Side-chain preferences of a nanobody modelled against an acylphosphatase

A phenylalanine on a surface loop is the most distinctive residue of the site examined here, on an acylphosphatase from Gammaproteobacteria. The binder is a nanobody, and both chains are numbered sequentially, with no antibody numbering scheme. All structures and binding effects described here are computed, and none has been measured.

Target sequence: MAAIIKKAIVKGRVQGVFYRASTREKALSLELCGYAKNLSDGSVEVLAQGEGDKVEELMQWLWTGSPASDVSAVTLLETVEEPGFTSFTTA

Starting nanobody: EVQLVESGGGLVQPGRSLTLSCAASGFSVSTYTMGWYRQAPGKQRELVAAIIGGSPKYADSVKGRFTISRDNAKNSIYLQMNSLRPEDTALYYCAAEDEGPNPRVYWGQGTQVTVSS

Predicted complex (target, then binder):
């Protein structure tokens, strides 16, 4: 199965609530690469690369996030081809 | 330099209680988001409790049994764990999230909690 890439913008109370750290833990459990990055408008940008079913599972999980977060929207962005990631990072 | 030191873990019987402590240095616990993660054998770390702006938040699996608290004078946070179950067995980590322009999450070394008859 070829690796796929998906990117999403997560809005809500999602910064300062362990959202990125919890997203990384979930992504690692799914053997995904990519990142979770705080944006200046208070949202979190998540990019995940890996097996299609696992990437989709992470995208659904983004609605849950950490127990401390309160997600109001998850918006999938246009998928672009990017160089392969070798880890999952926070930024 | 930021440091987090957990203590209070141990071996306990199901149904019993433990209190975990986390002493922080290099920052004030009142200015960071503070929380507790745990990692059970063979599983990924999961957030079980956090204090957000003075409000506690809990994972569903521990609601009603665990209580997080903060003592600003001692620069520490605590996790009161009641009605412990074997599935609570894990290495428990104190965590702190910095909200600055280059945000980071800081971790302690962990304290082991084992719940077994």
């Amino acid at each position: 199965m070829a690796a796929i890439i998906k990117k999403a913008i997560v809005k809500g109370r999602v910064q300062g609530v362990f959202y990125r750290a919890s997203t990384r833990e979930k992504a690692l459990s799914l053997e995904l690469c990519g990142y979770a990055k705080n944006l200046s408008d208070g949202s979190v940008e998540v990019l995940a690369q890996g097996e299609g079913d696992k990437v989709e599972e992470l995208m659904q999980w983004l609605w849950t996030g950490s127990p401390a977060s309160d997600v109001s929207a998850v918006t999938l962005l246009e998928t672009v081809e990017e160089p392969g990631f070798t880890s999952f990072t926070t930024a | 330099e930021v440091q987090l030191v957990e203590s209070g873990g141990g071996l306990v019987q199901p149904g019993r209680s433990l209190t975990l402590s986390c002493a922080a240095s290099g920052f004030s616990v009142s200015t960071y988001t503070m929380g507790w993660y745990r990692q059970a054998p063979g599983k990924q770390r999961e957030l079980v409790a956090a204090i957000i702006g003075g409000s506690p938040k809990y994972a569903d699996s521990v609601k009603g049994r665990f209580t997080i608290s903060r003592d600003n004078a001692k620069n520490s946070i605590y996790l009161q764990m009641n009605s412990l179950r074997p599935e609570d067995t894990a290495l428990y980590y104190c965590a702190a999230e910095d909200e600055g322009p280059n945000p980071r999450v800081y971790w302690g070394q962990g304290t082991q909690v084992t719940v077994s008859s």

In the starting model, the target's Phe18 lies among binder residues Thr33, Tyr37, Leu47, Ala50, Ala95 and Glu97. The helix that follows it presents Arg20, Ala21, Ser22 and Glu25, and a second target loop supplies Pro67 and Ala68. Each variant is made from the best design so far and compared with it.

Changing the binder's Ala59 to Lys, in CDR2, is predicted to be harmless but brings no gain. Both side chains rest against the target's Pro67, so the added length and charge seem to find little use. Binder Gln44 also picks up a contact with the target's Lys26, but the edit is not kept.

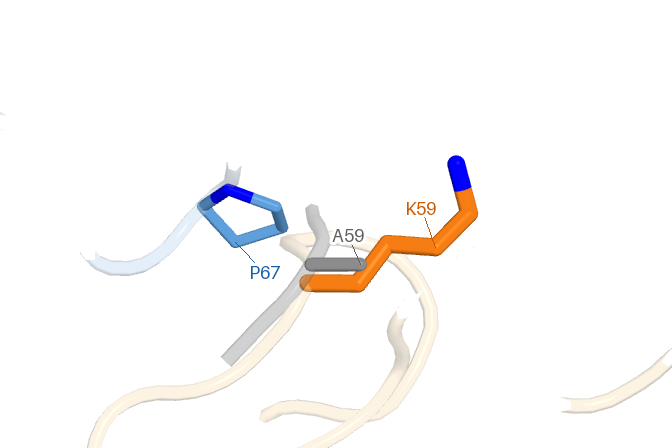
Ala59 to Lys beside Pro67, with the old side chain gray, the new one orange and the target blue. Each close-up shows one of several predicted models, with close polar atoms joined by dashes; the description keeps to bonds found in a majority of the models.

Ile52 to Leu in CDR2, with Pro103 to Ala in CDR3, leaves predicted binding about the same. Leucine keeps the contact with the target's Val17 but loses Ala68. Alanine trades proline's packing against the target's Arg20 and Ala91 for a backbone hydrogen bond to Arg20. The edits may be individually neutral or may cancel, and neither is retained.

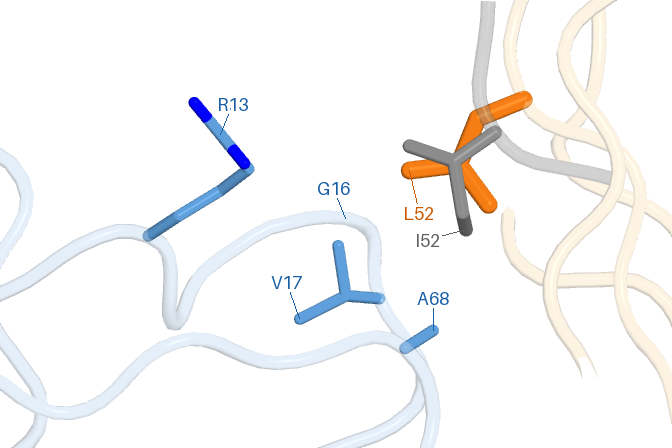
Ile52 to Leu, with target residues Arg13, Gly16, Val17 and Ala68.

Thr33 to Glu, in CDR1, is predicted to destabilize the complex greatly. Threonine hydrogen-bonds to the backbone of the target's Gly16 and fits against Gly16 and Phe18. The variant cannot be placed reliably, but a longer, charged side chain plausibly has no room so near the loop.

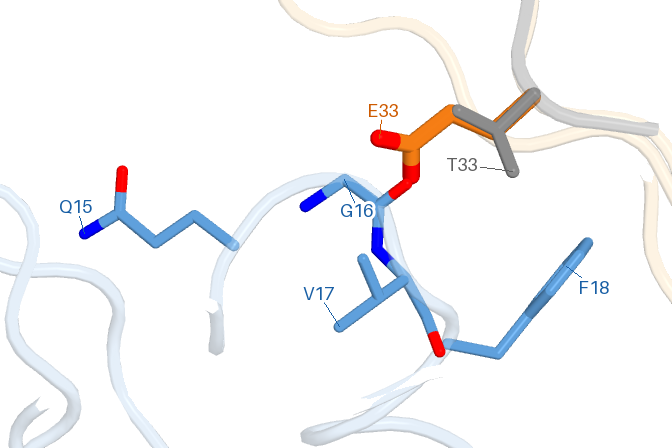
Thr33 to Glu laid onto the earlier pose, beside target residues Gln15 through Phe18.

The calculation disfavors Ile52 to Tyr combined with Pro103 to Gln. The original residues make nonpolar contacts with the target, at Val17 and Ala68 and at Arg20 and Ala91 respectively, and both replacements are larger and more polar. No dependable model of this complex emerges, and the loss cannot be assigned to either edit.

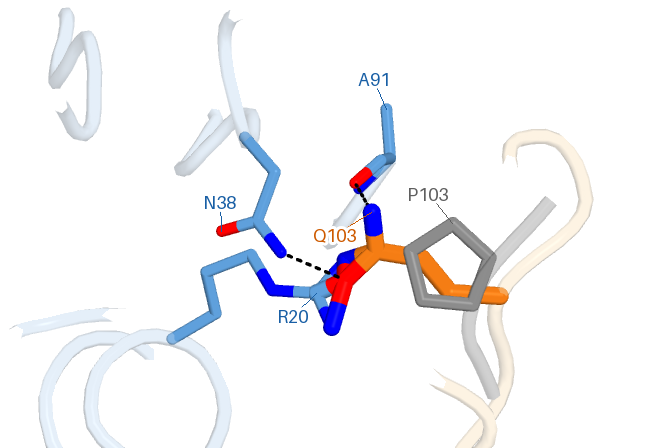
Pro103 to Gln, with target residues Arg20, Asn38 and Ala91.

Tyr58 to Gly, in CDR2, is expected to hurt. The tyrosine only grazes the target's Pro67, and the variant's placement is uncertain, so contacts explain little. Replacing an aromatic ring with flexible glycine may loosen this part of the nanobody.

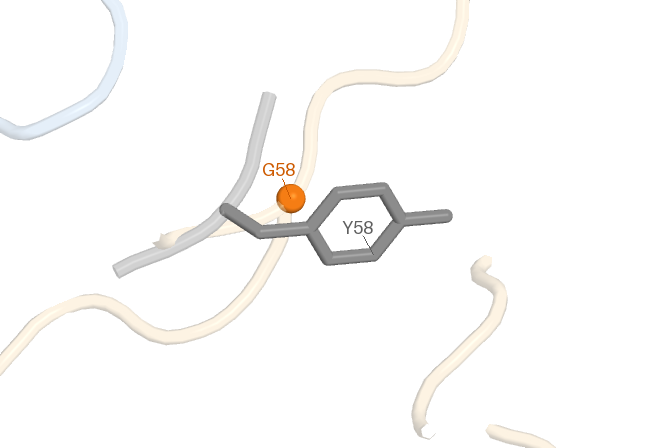
Tyr58 to Gly, with no target residue close enough to be drawn.

On its own, Ile52 to Thr is computed to be unfavorable. Threonine is branched like isoleucine but smaller and polar, and probably covers the target's Val17 and Ala68 less well. Its actual contacts remain unresolved.

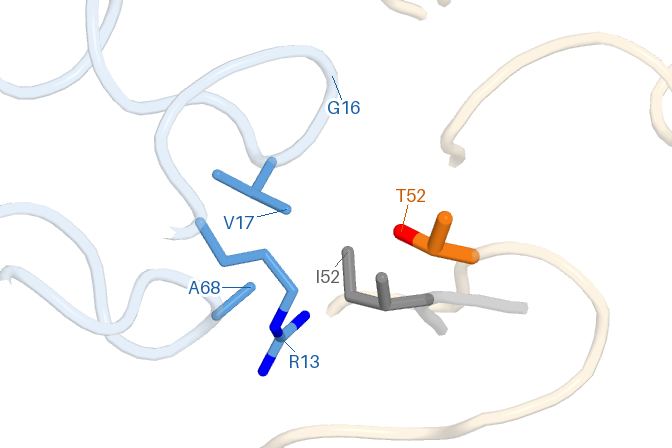
Ile52 to Thr near the target's Arg13, Gly16, Val17 and Ala68.

Glu97 to Trp, in CDR3, is predicted to be very harmful. Glutamate forms a salt bridge with the target's Arg20, lies against Phe18 and hydrogen-bonds to its backbone. A bulky, neutral indole cannot reproduce that polar chemistry, which may be why the variant finds no convincing position.

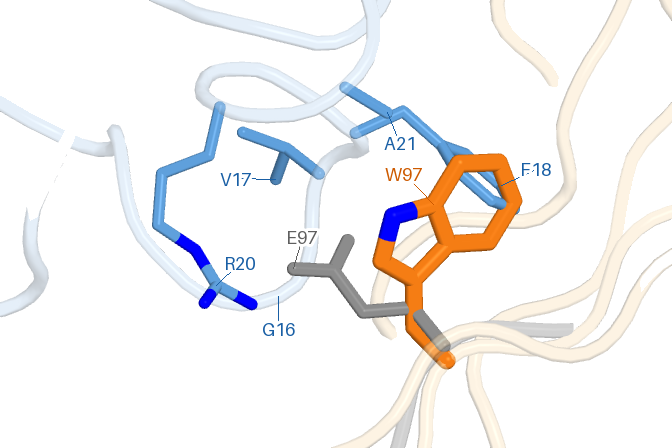
Glu97 to Trp laid onto the earlier pose, near the target's Phe18 and Arg20.

Ala95 to Gln together with Glu97 to Asn, both in CDR3, is strongly disfavored by the calculation. Glutamine may crowd the target's Phe18, which the small alanine touches, while asparagine lacks the charge for the salt bridge to Arg20. The variant's geometry is uncertain and the effects cannot be separated. The starting design remains the best so far.

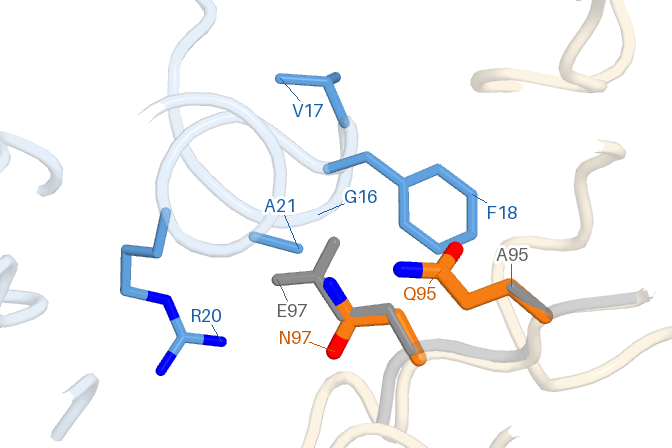
Glu97 to Asn and Ala95 to Gln on the earlier pose, near the target's Phe18, Arg20 and Ala21.

Asp98 to Gln together with Pro103 to Ser, both in CDR3, is predicted to stabilize the complex. Aspartate has no consistent partner, whereas glutamine brushes the target's Gly16, Arg20 and Asn38. Serine replaces proline's packing with backbone and side-chain hydrogen bonds to Arg20. Elsewhere, binder Tyr37 bonds to the backbone of target Ser22, binder Glu99 meets target Gln15, and the backbone of binder Gly100 bonds to target Asn38. The loop appears to settle more closely, though neither edit can be credited alone. Both are carried forward.

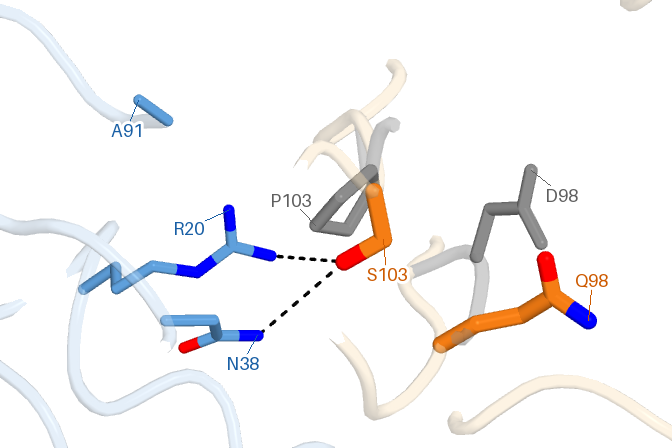
Pro103 to Ser and Asp98 to Gln, with target residues Arg20, Asn38 and Ala91.

Gly54 to Asp, in CDR2, is expected to help. Neither residue makes a lasting contact with the target, so the interface does not explain the gain, and an effect on loop shape or long-range electrostatics is only a possibility. Asp54 joins the best design so far.

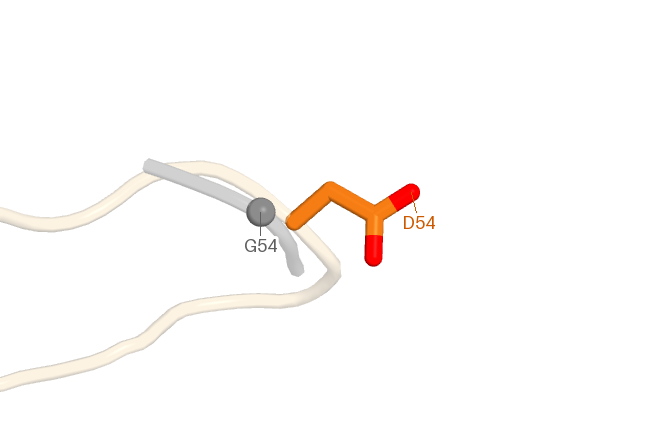
Gly54 to Asp, with no target residue near enough to appear.

In this new background, Glu97 to Trp is again computed to be highly unfavorable. Glutamate now hydrogen-bonds to the target backbone at Gly16, Val17 and Phe18 while still pairing with Arg20. The tryptophan variant has no trustworthy placement, and the retained edits evidently do not compensate for the missing carboxylate.

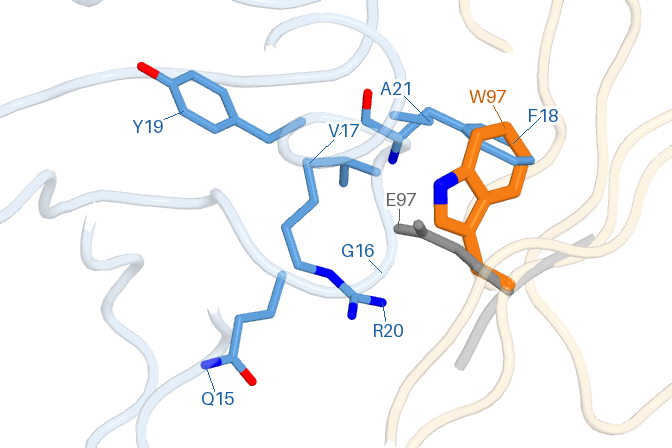
Glu97 to Trp laid onto the earlier pose, beside target residues Gln15 through Ala21.

Met34 to Ala in CDR1, with Glu97 to Thr, is expected to hurt badly. Position 34 has only a glancing contact with the target's Phe18 either way. Threonine still lies against Gly16 and Phe18 and hydrogen-bonds to Arg20, but the salt bridge and the bonds to the target backbone are gone. That loss fits the other results at position 97, although removing methionine could also weaken the nanobody's core.

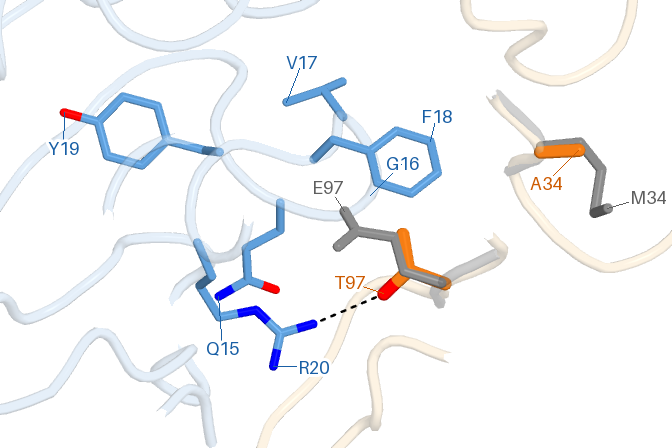
Glu97 to Thr and Met34 to Ala, with target residues Gln15 through Arg20.

Combining Ile52 to Trp with Ala59 to Val is predicted to destabilize the complex severely. Tryptophan lies against the target's Arg13 instead of Val17, valine keeps only a faint contact with Pro67, and binder Leu47 loses the target's Phe18. The added bulk at one or both positions may shift this face of the nanobody.

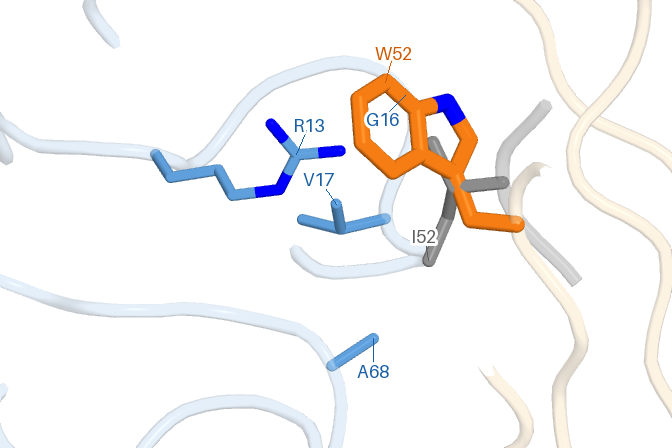
Ile52 to Trp among target residues Arg13, Gly16, Val17 and Ala68.

Arg104 to Met, in CDR3, is computed to be roughly neutral. Either side chain only skims the target's Arg20, which suggests that charge matters little here. Binder Val105 loses its contact with the target's Ala21 at no evident cost, and Arg104 stays.

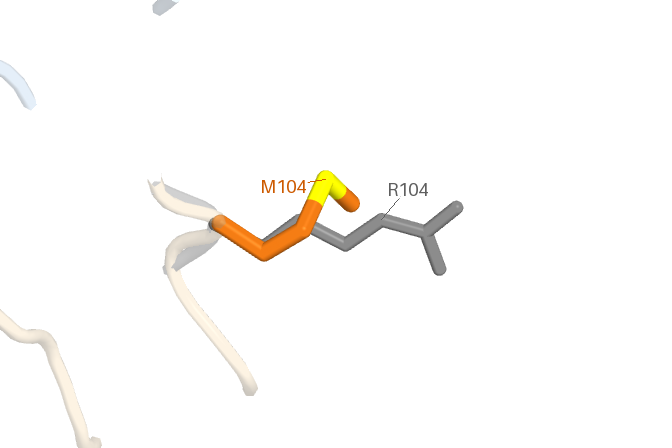
Arg104 to Met, with no target residue close enough to be drawn.

Asn102 to Gly, also in CDR3, is favored by the calculation. Contact with the target's Ala91 is marginal before and after, but the binder's neighboring Pro101 now rests on the target's Leu39. Glycine permits backbone angles that other residues resist, and may let the loop turn toward that leucine. The edit is carried forward.

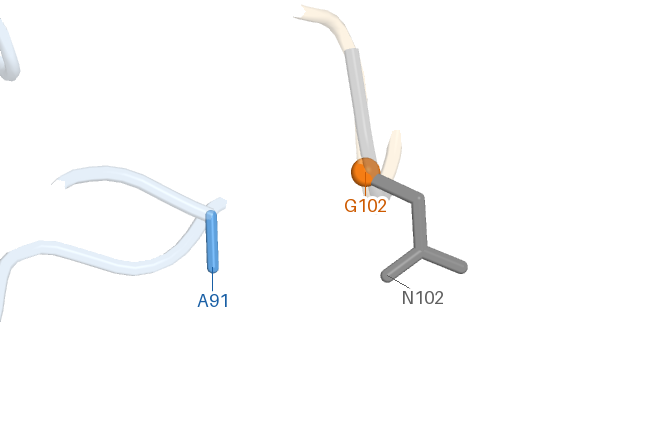
Asn102 to Gly beside the target's Ala91.

Thr33 to Val is predicted to be very harmful. Valine has nearly the same shape and preserves packing against the target's Gly16 and Phe18, but it cannot hydrogen-bond to the Gly16 backbone. Binder Ala59 also loses the target's Pro67. Taken with the glutamate variant, this suggests that the position needs both small size and a hydroxyl group.

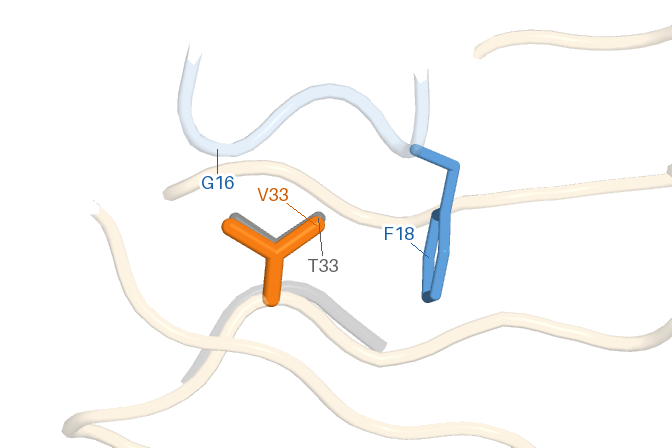
Thr33 to Val, with target residues Gly16 and Phe18.

The calculation strongly disfavors Gly102 to Val. The light contact with the target's Ala91 disappears, as do the hydrogen bonds from binder Tyr37 and Glu97 to the target backbone at Ser22 and Val17, respectively. Binder Gln44 also loses target Lys26, although binder Val105 gains target Phe18. Such scattered changes suggest that a stiff, branched residue reshapes CDR3 and disturbs how the nanobody sits.

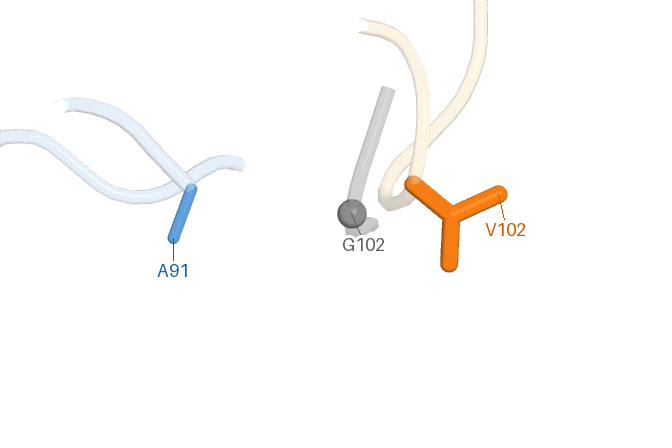
Gly102 to Val near the target's Ala91.

Ala50 to Trp in CDR2, with Val105 to Tyr in CDR3, is expected to hurt greatly. Alanine sits against the target's Phe18 and valine against its Ala21. Large rings may overfill either space, but the variant yields no reliable structure and neither edit is tested alone.

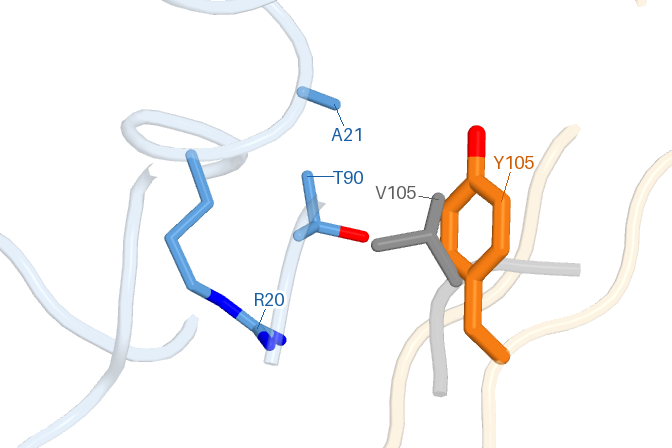
Val105 to Tyr laid onto the earlier pose, with target residues Arg20, Ala21 and Thr90.

Ser55 to Glu in CDR2, with Ser103 to Pro, is computed to be very unfavorable. Where Ser55 has no regular partner, glutamate forms a salt bridge with the target's Arg13, but the binder's positive Lys57 also comes close to that arginine. Proline retains the backbone hydrogen bond to the target's Arg20, and binder Gln98 adds another. Charge repulsion or a stiffer CDR3 might outweigh these gains, but the contacts do not settle the cause.

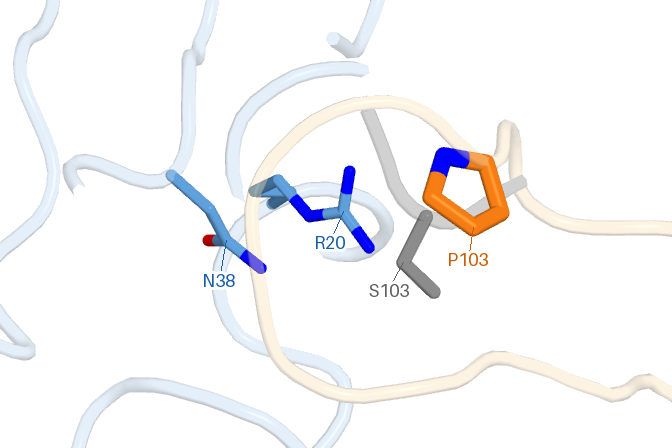
Ser103 to Pro, with target residues Arg20 and Asn38.

The best design overall carries Gly54 to Asp, Asp98 to Gln, Asn102 to Gly and Pro103 to Ser, and is predicted to bind far better than the starting nanobody.

Final sequence: EVQLVESGGGLVQPGRSLTLSCAASGFSVSTYTMGWYRQAPGKQRELVAAIIGDSPKYADSVKGRFTISRDNAKNSIYLQMNSLRPEDTALYYCAAEQEGPGSRVYWGQGTQVTVSS

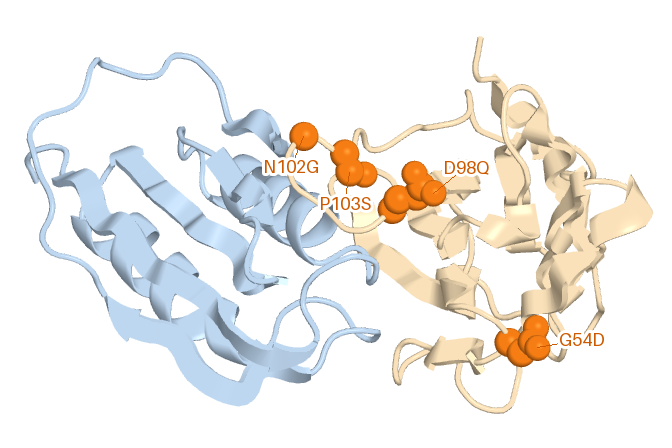
The whole final complex, with the target pale blue, the binder pale orange and side chains that differ from the start as orange spheres.

The predictions favor a binder that surrounds the target's Phe18 and satisfies the backbone of its loop. Binder Tyr37, Leu47, Ala50 and Ala95 enclose the ring, and variants that enlarge either alanine fare poorly, though each includes a second edit. The clearest preferences are a small hydroxyl-bearing residue at position 33, bonded to the target's Gly16, and glutamate at 97, which reaches both the loop backbone and Arg20. Position 52 suits a medium-sized aliphatic side chain against the target's Val17. The framework adds a hydrogen bond from Tyr37 to target Ser22 and a salt bridge from Arg45 to target Glu25, although no edit tests these positions.

Around this center, the calculation favors glycine at 102 and the pairing of Gln98 with Ser103, which appear to let CDR3 lie along the target's Arg20, Asn38 and Leu39. It also favors Asp54, for reasons the contacts do not reveal. The changes to avoid are loss of the polar groups at 33 and 97, aromatic bulk in closely fitted positions, glycine in place of Tyr58, and a branched residue at 102.